Interviewer: Which surface of the target does the binder cover?

Designer: The target is acylphosphatase, and the binder, an antibody Fv, is modelled over one side of a helix, the neighbouring strands and nearby loops. All structures and binding effects here are predictions, not measurements.

Interviewer: The target sequence is: MKKRLEAKVYGRVQVVMFRDFTQRNARKLGLTGFARNETDGTVWVVAEGEEEKLKLLLAKLNRGPMFARVEEVEIEWKEPSGKFRDFAIEYAN

The starting heavy chain (HC) and light chain (LC) are: VH: QVQLVQSGAEVKKPGASVKVSCKAFGYTFTDDGLHWVRQAPGQGLEWVGWINPKFDRTRYAQKFQGRVTMTRDTSISTAYMELSRLRSDDTAVYYCARANAPLGKAFDSWGQGTMVTVSS VL: DIQMTQSPSSVSASVGDRVTIACQASQYISNFLNWYQQRPGKAPQLLIYKASSLQSGVPSRFSGSGSGTDFTLTINSLQPEDFATYYCQQTYNAPLTFGGGTKLEIK

A model of the two together, with the target as the first chain:
């Protein structure tokens, strides 16, 4: 069943290639959406796809790449928009 | 040799506030989140909330939202938890703990605990 | 919130016995499950992190297993110092909830 995962990742999660890590893992899992650094020091992740694959991505977000320190992943499950074609890295204004 | 040292026991009346401190030693204070957990007499462990010392970002369990404030002073590597409008069922030992991110956020170091007693 | 259900709530055992404690999460938590030991009047101490990894200094008679929602702490050949209360905790999503505890008592 297709779902939408929205995640806010807290910790030392910027400047550690977190968005690249998220993109690579999401693409391997067949997920679409984006990851973005936020001005409050968090990473915002929106992912859509099969629920079981989204759960696997969430486990990756809790681990993070080698130099990350993930302190919390705050999540919300929603209905998919269906509007994403790939998994992108977005940049804040 | 990570160590968390908490302030001493407090006795309070209902309606008062309490502020418990937790001073960190042996690690870079801003690298890890600091969590607060309480334990009422004869009861289990209850997560109160946490603070990210680097960004001064907090999150509280819903039960405590509006009554708890977590702050820190990075210059002295100290975190604080203030609980207001105390009730008798707030009587508990309050612990601070470091969540070690490489260990899956396991709480690998705990303070000694601070007993807060709320009684008439 | 993710609820953590721990069983049994108490167990009576003798020195040398093998004891198994179960912990079940209400939702998928991967391996973000930790075990703590708490002796009377003391702060909890980390035993096991990430479901199965022993914390430094913890004796090898302690082991953890499980993934997803079902987890187990096993204590082989109980020693007198092992009589304490044990808690599981998930660190997958806030609030970082604990199980209700298992009191291990000498028979």
């Amino acid at each position: 069943m297709k779902k939408r995962l929205e995640a806010k990742v807290y910790g030392r999660v910027q400047v550690v290639m977190f968005r690249d890590f998220t993109q690579r893992n999401a693409r391997k899992l067949g997920l679409t959406g984006f990851a973005r650094n936020e001005t409050d020091g968090t990473v915002w992740v929106v992912a859509e796809g099969e629920e079981e694959k989204l759960k696997l991505l969430l486990a990756k977000l809790n681990r993070g790449p080698m130099f990350a320190r993930v302190e919390e992943v705050e999540i919300e499950w929603k209905e998919p928009s269906g509007k994403f074609r790939d998994f992108a890295i977005e940049y804040a204004n | 040799q990570v160590q968390l040292v908490q302030s001493g026991a407090e006795v309070k009346k209902p309606g008062a506030s309490v502020k418990v401190s937790c001073k960190a030693f042996g690690y870079t204070f801003t690298d890890d989140g600091l969590h607060w957990v309480r334990q009422a007499p004869g009861q289990g462990l209850e997560w109160v909330g946490w603070i990210n010392p680097k960004f001064d970002r907090t999150r509280y369990a819903q039960k405590f939202q509006g009554r708890v404030t977590m702050t820190r002073d990075t210059s002295i590597s100290t975190a604080y938890m203030e609980l207001s409008r105390l009730r008798s069922d707030d009587t508990a030992v309050y612990y601070c703990a470091r969540a070690n991110a490489p260990l899956g956020k396991a709480f690998d170091s705990w303070g000694q605990g601070t007993m807060v007693t709320v009684s008439s | 919130d993710i609820q953590m259900t721990q069983s049994p709530s108490s167990v009576s055992a003798s020195v040398g016995d093998r004891v198994t404690i179960a912990c079940q999460a209400s939702q998928y938590i991967s391996n973000f499950l930790n075990w703590y030991q708490q002796r009377p009047g003391k702060a909890p101490q980390l035993l096991i992190y990430k479901a199965s990894s022993l914390q430094s200094g913890v004796p090898s008679r302690f082991s953890g297993s499980g993934s997803g929602t079902d987890f187990t702490l096993t204590i082989n050949s109980l020693q007198p110092e092992d009589f304490a209360t044990y808690y599981c905790q998930q660190t997958y999503n806030a609030p970082l909830t604990f199980g209700g505890g298992t009191k291990l008592e000498i028979k």

Numbering runs sequentially along each chain, with no antibody scheme. What does serine in place of HC Arg59 do?

Designer: It underperforms in silico, so the start remains the working design, the one each step builds on and is compared with. A long, positive side chain becomes a short, neutral one, but neither version has a reliable placement on the target, so contacts cannot explain the result.

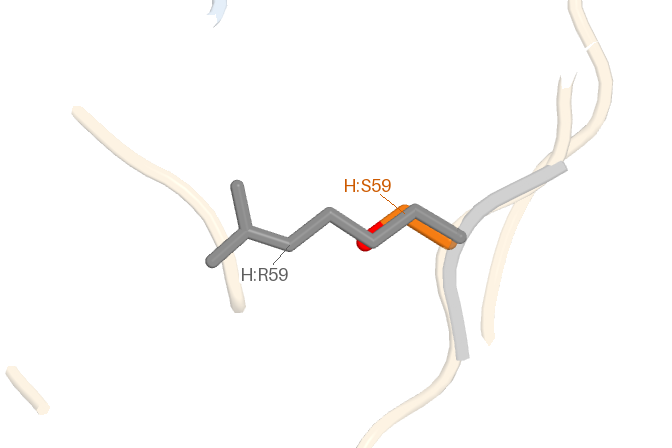
Serine (orange) in place of HC Arg59 (gray), with the old binder laid onto the new pose and no target residue (otherwise blue) near enough to draw. These views use one predicted model apiece and draw its polar contacts as dashes; the text goes by what most predictions agree on, which may be fewer bonds.

Interviewer: And lysine in place of LC Tyr92?

Designer: That mutation is predicted to be damaging, and tyrosine stays. It trades an aromatic ring for a flexible, charged chain, though the complex is too uncertain before and after to show why that matters.

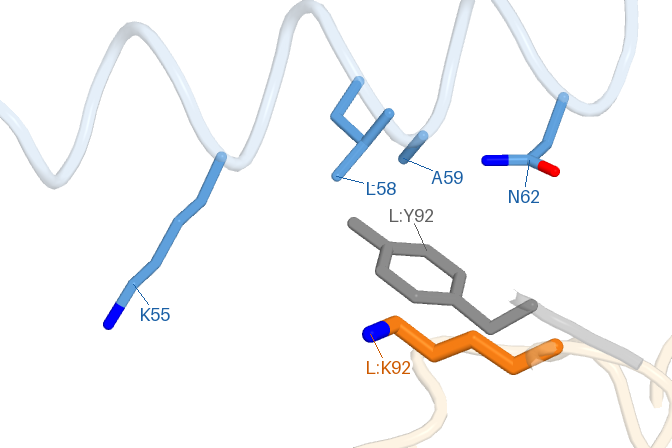
Lysine in place of LC Tyr92, with target Lys55, Leu58, Ala59 and Asn62.

Interviewer: How does tyrosine in place of HC Arg59 fare?

Designer: It underperforms the start in silico and is dropped. Again there are no dependable contacts to read, but the result hints that bulk alone cannot replace arginine.

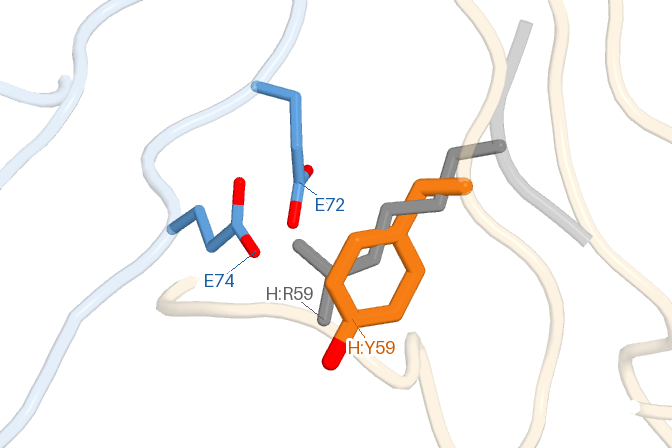
Tyrosine in place of HC Arg59, with target Glu72 and Glu74.

Interviewer: What about phenylalanine in place of LC Tyr92?

Designer: It outperforms the start in silico and becomes the working design. The binder now takes a well-defined position, with the ring against Leu58, Ala59 and Asn62 of the target helix. Only a hydroxyl has gone, which suggests that this largely nonpolar patch takes a ring well but penalizes burying a polar group.

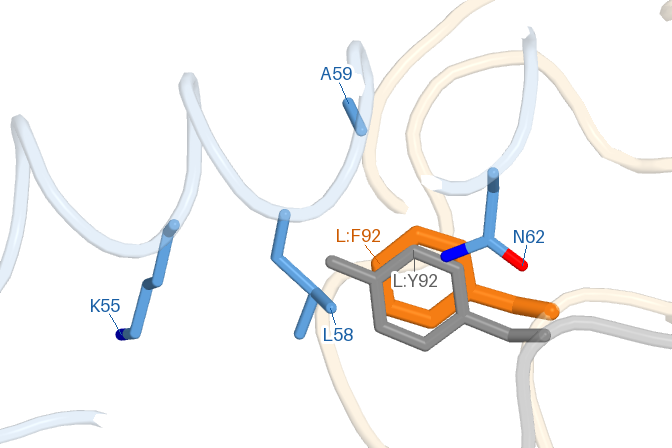
Phenylalanine in place of LC Tyr92, with target Lys55, Leu58, Ala59 and Asn62.

Interviewer: What happens with glutamate in place of HC Arg59?

Designer: It is predicted to be severely damaging, so arginine stays. In the working design, arginine lies against target Glu72 and forms a salt bridge with it. With glutamate, the binder has no clear placement, plausibly because an attraction has become a repulsion.

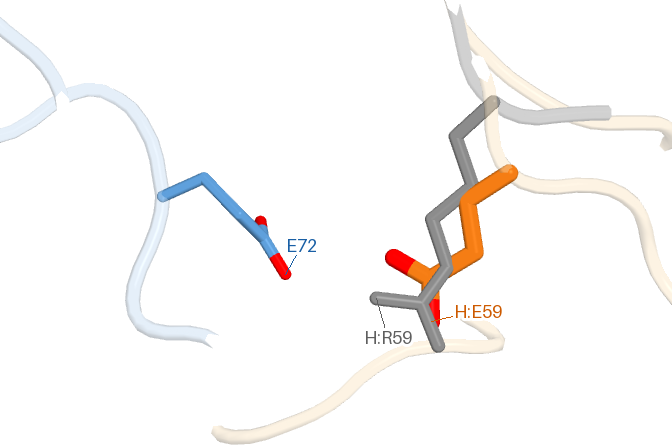
Glutamate in place of HC Arg59, with target Glu72.

Interviewer: And valine in place of LC Phe32?

Designer: This step underperforms by a wide margin in silico and is discarded. Phenylalanine rests on target Asn62, whereas valine leaves the complex poorly defined. Valine is also hydrophobic, but is probably too short to stand in for a broad, flat ring.

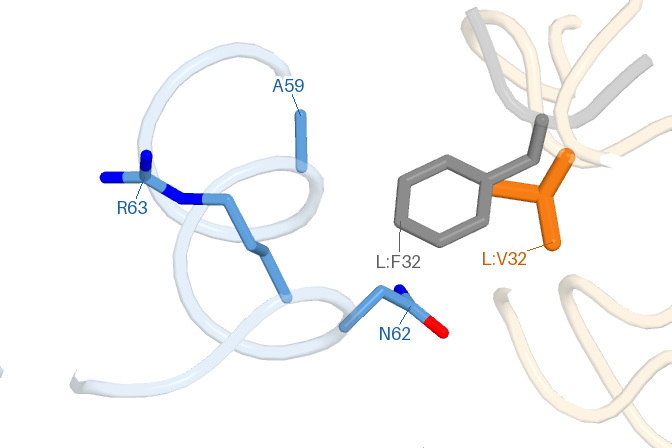
Valine in place of LC Phe32, with target Ala59, Asn62 and Arg63.

Interviewer: What does glutamine in place of HC Asp31 do?

Designer: It is predicted to be tolerated, with no gain, so aspartate stays. Both residues only graze target Arg69 and Glu71, which may be why losing the charge matters little.

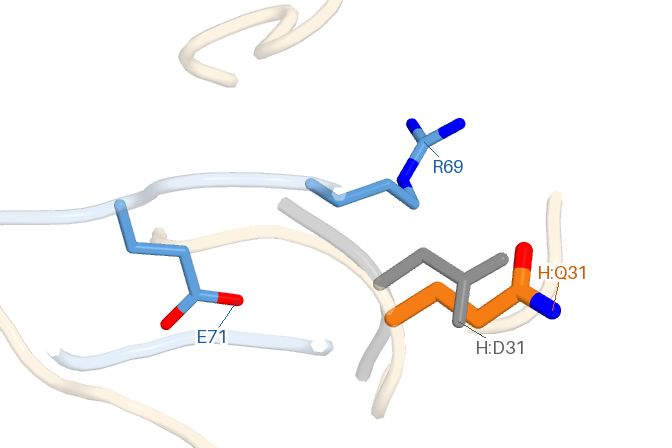
Glutamine in place of HC Asp31, with target Arg69 and Glu71.

Interviewer: How about serine in place of LC Phe32?

Designer: The mutation is predicted to be highly damaging and is not kept. The ring that covers target Asn62 is gone, and the binder no longer settles reliably. A small polar residue and a small nonpolar one both fall short, pointing to a need for size and shape.

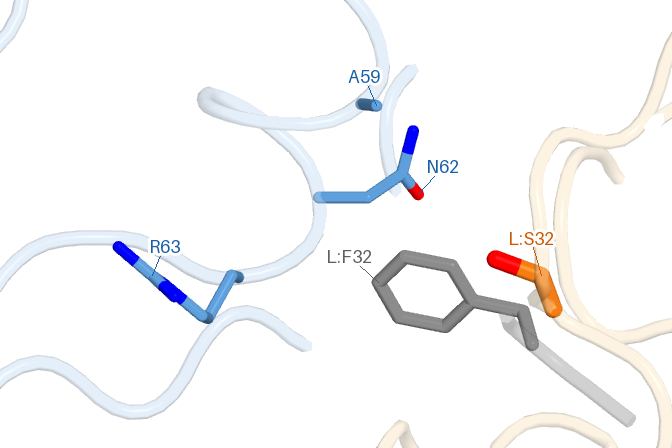
Serine in place of LC Phe32, with target Ala59, Asn62 and Arg63.

Interviewer: And aspartate in place of LC Tyr28?

Designer: It comes out level in silico, and the working design keeps tyrosine. That ring leans on target Lys55, while aspartate makes no lasting contact despite its complementary charge. The tyrosine's contact therefore seems dispensable.

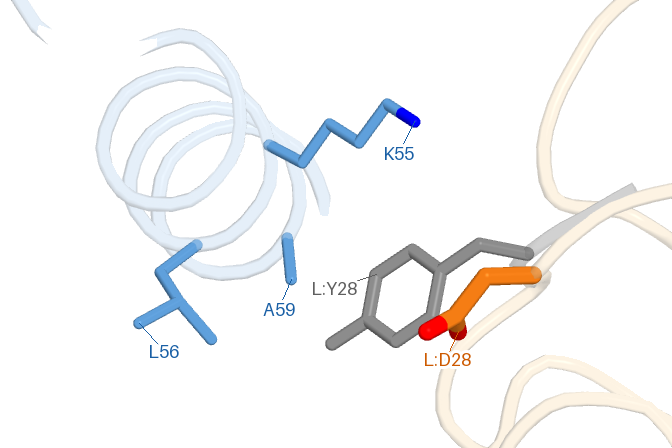
Aspartate in place of LC Tyr28, with target Lys55, Leu56 and Ala59.

Interviewer: What comes of tyrosine in place of HC Gly33?

Designer: It is predicted to be damaging, so glycine stays. Glycine hardly reaches target Glu71, while tyrosine presses on it and hydrogen-bonds to the backbone of target Gly11. However, Glu71 loses its packing with HC Trp50 and its hydrogen bond with HC Asn52, and ends up near the like charge of HC Asp32. The added bulk appears to cost its neighbours more than it contributes.

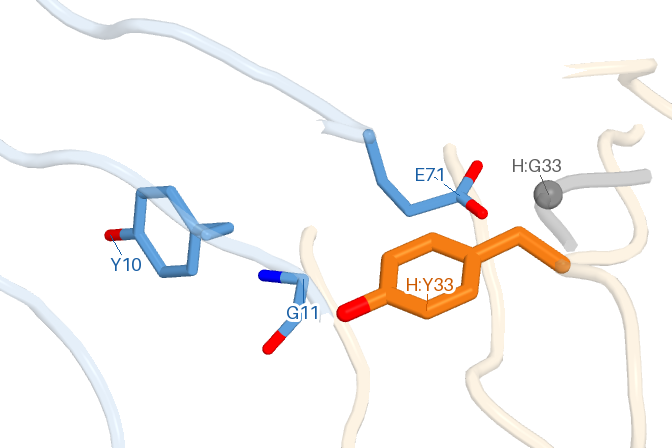
Tyrosine in place of HC Gly33, with target Tyr10, Gly11 and Glu71.

Interviewer: What about asparagine in place of HC Asp31?

Designer: This is predicted to be tolerated without benefit, leaving the working design unchanged. Like aspartate, asparagine just brushes target Arg69 and Glu71, again suggesting that this side chain contributes little.

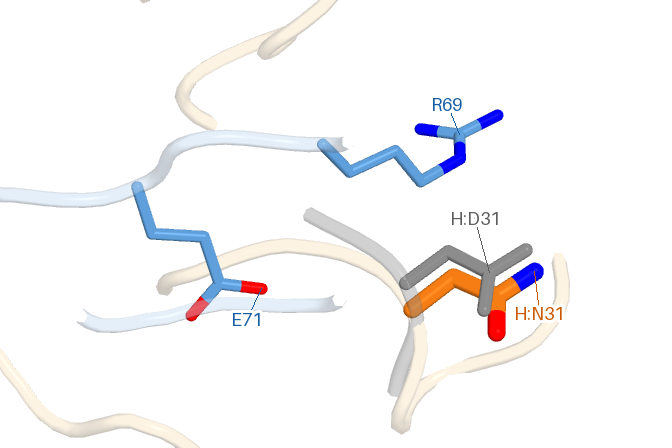
Asparagine in place of HC Asp31, with target Arg69 and Glu71.

Interviewer: How does asparagine in place of LC Phe92 fare?

Designer: In silico it underperforms heavily, and phenylalanine stays. The ring's packing against target Leu58, Ala59 and Asn62 gives way to an uncertain complex. A small polar amide presumably cannot cover that patch.

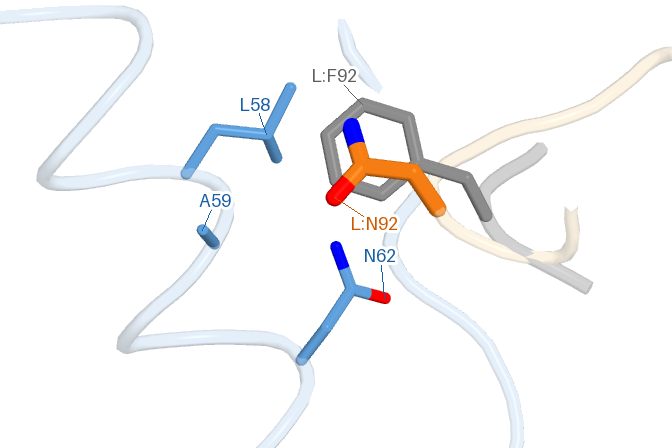
Asparagine in place of LC Phe92, with target Leu58, Ala59 and Asn62.

Interviewer: And glutamate in place of LC Phe92?

Designer: It is predicted to be very damaging and is set aside. The ring on the helix is lost, and no trustworthy arrangement remains. Burying a charge beside target Leu58 and Ala59 would likely be costly, consistent with lysine's result at this position.

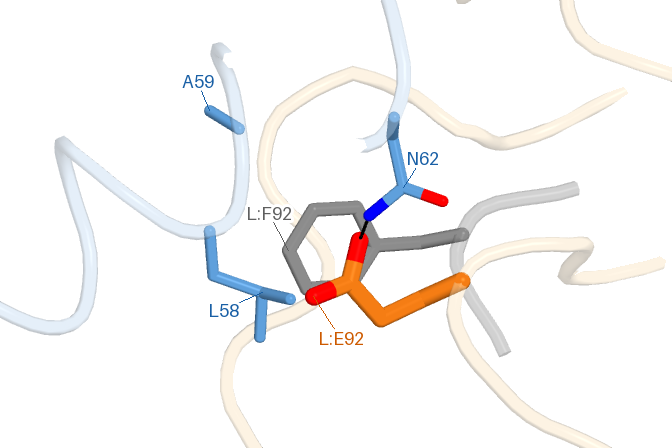
Glutamate in place of LC Phe92, with target Leu58, Ala59 and Asn62.

Interviewer: What does tyrosine in place of HC Arg57 do?

Designer: It is predicted to be advantageous and joins the working design. Arginine packs against and hydrogen-bonds to target Tyr10, and forms salt bridges with target Glu72 and Glu74. Tyrosine instead lies against target Tyr10, Asp40 and Thr42, with a hydrogen bond to the Asp40 backbone. That fit may outweigh the lost bridges, especially as HC Arg59 still offers a positive charge nearby.

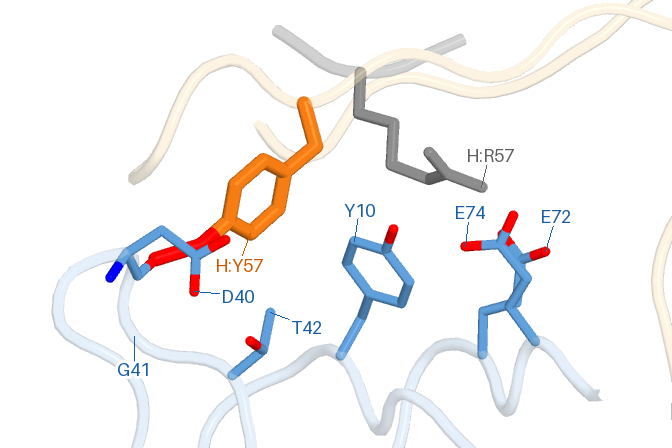
Tyrosine in place of HC Arg57, with target Tyr10, Asp40, Thr42, Glu72 and Glu74.

Interviewer: What about asparagine in place of HC Pro102?

Designer: It underperforms in silico, so proline stays. Proline only skims target Arg69, whereas asparagine hydrogen-bonds to it, and HC Lys105 gains a salt bridge with target Glu72. But HC Arg59 loses its own bridge to Glu72, and HC Tyr57 comes off target Thr42. Proline's rigidity may hold the loop in a shape that suits the wider interface.

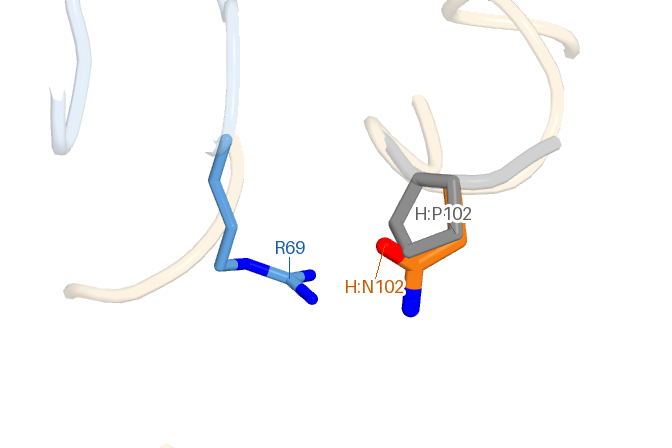
Asparagine in place of HC Pro102, with target Arg69.

Interviewer: And isoleucine in place of LC Asn93?

Designer: This step outperforms the working design in silico and is carried forward. Asparagine makes only glancing contact with target Val73 and Ile75, while isoleucine nestles against target Leu58 and Ile75. Covering those hydrophobic residues between helix and strand probably explains the gain, although HC Tyr57 stops packing against target Asp40.

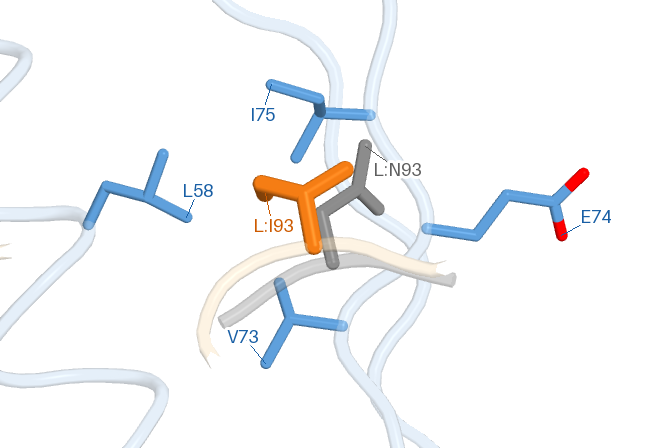
Isoleucine in place of LC Asn93, with target Leu58, Val73, Glu74 and Ile75.

Interviewer: With LC Ile93 present, what does asparagine in place of HC Pro102 do?

Designer: Here it is predicted to be severely damaging, and is dropped. Proline now sits against target Arg69. Asparagine makes a hydrogen bond there instead, and HC Tyr57 regains its packing with target Asp40. Yet HC Trp50 loses its packing with target Glu71 and its hydrogen bond to target Glu72, and the bridge from HC Arg59 to Glu72 breaks again. One new bond seems poor compensation.

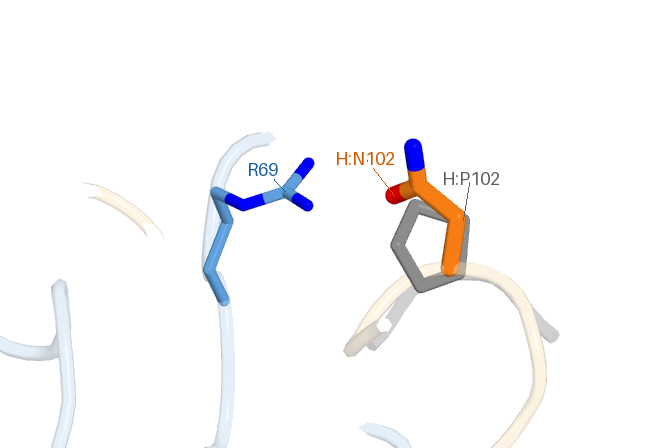
Asparagine in place of HC Pro102, with target Arg69.

Interviewer: How does leucine in place of HC Asn52 fare?

Designer: It is predicted to be tolerated but no better, so asparagine stays. A hydrogen bond to target Glu71 becomes a packing contact. Glu71 also gains a hydrogen bond from the backbone of HC Gly33, but has the negative HC Asp32 close by. These changes may roughly cancel.

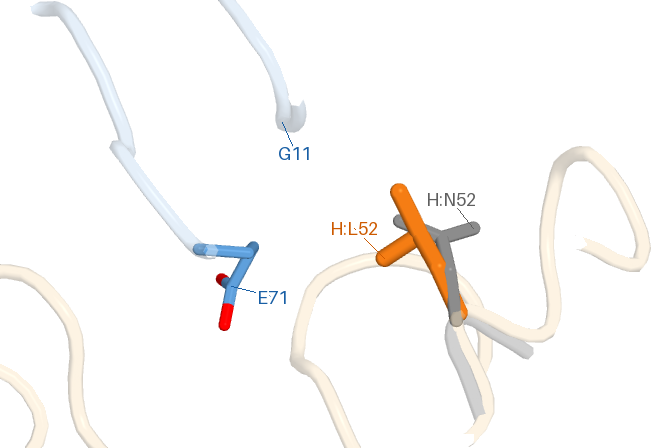
Leucine in place of HC Asn52, with target Gly11 and Glu71.

Interviewer: Which design ranks highest overall?

Designer: The one with phenylalanine in place of LC Tyr92, tyrosine in place of HC Arg57 and isoleucine in place of LC Asn93. It far outperforms the start in silico, and its interface is predicted with confidence.

Its sequences are: VH: QVQLVQSGAEVKKPGASVKVSCKAFGYTFTDDGLHWVRQAPGQGLEWVGWINPKFDYTRYAQKFQGRVTMTRDTSISTAYMELSRLRSDDTAVYYCARANAPLGKAFDSWGQGTMVTVSS VL: DIQMTQSPSSVSASVGDRVTIACQASQYISNFLNWYQQRPGKAPQLLIYKASSLQSGVPSRFSGSGSGTDFTLTINSLQPEDFATYYCQQTFIAPLTFGGGTKLEIK

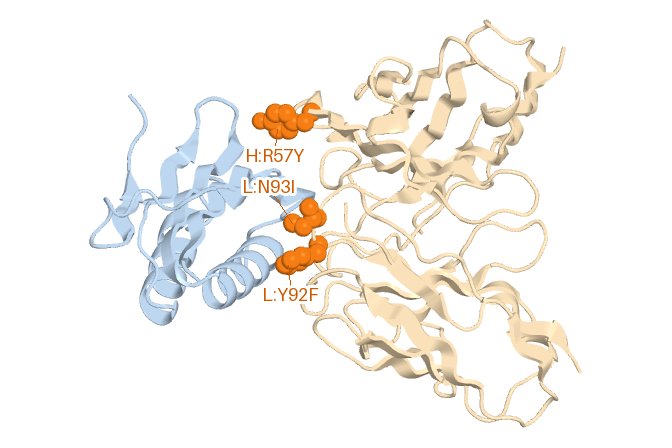
The whole final complex, with the target pale blue, the binder pale orange and side chains that differ from the start as orange spheres.

Interviewer: So what does this target want from a binder?

Designer: Along the helix, the predictions favor large nonpolar side chains: LC Phe92 on target Leu58, Ala59 and Asn62, LC Phe32 on target Asn62 and Arg63, and LC Ile93 on target Leu58 and Ile75.

On the strands, they favor a positive charge, HC Arg59, paired with target Glu72 and Glu74, and a hydrogen-bonding ring, HC Tyr57, against target Tyr10, Thr42 and the Asp40 backbone. HC Pro102 is preferred beside target Arg69. HC Trp50 on target Glu71 and Glu72, HC Lys105 on target Asn62 and Glu71, and HC Asp32 and Ala101 on target Arg69 also make contacts, though no mutation tests them directly.

There appears to be some freedom at HC Asp31, HC Asn52 and LC Tyr28. The predictions disfavor polar or charged groups at LC position 92, small residues at LC position 32, removing the charge of HC Arg59 and a bulky ring at HC position 33. They also weigh against adding a hydrogen bond at the expense of the existing contacts around target Glu71 and Glu72.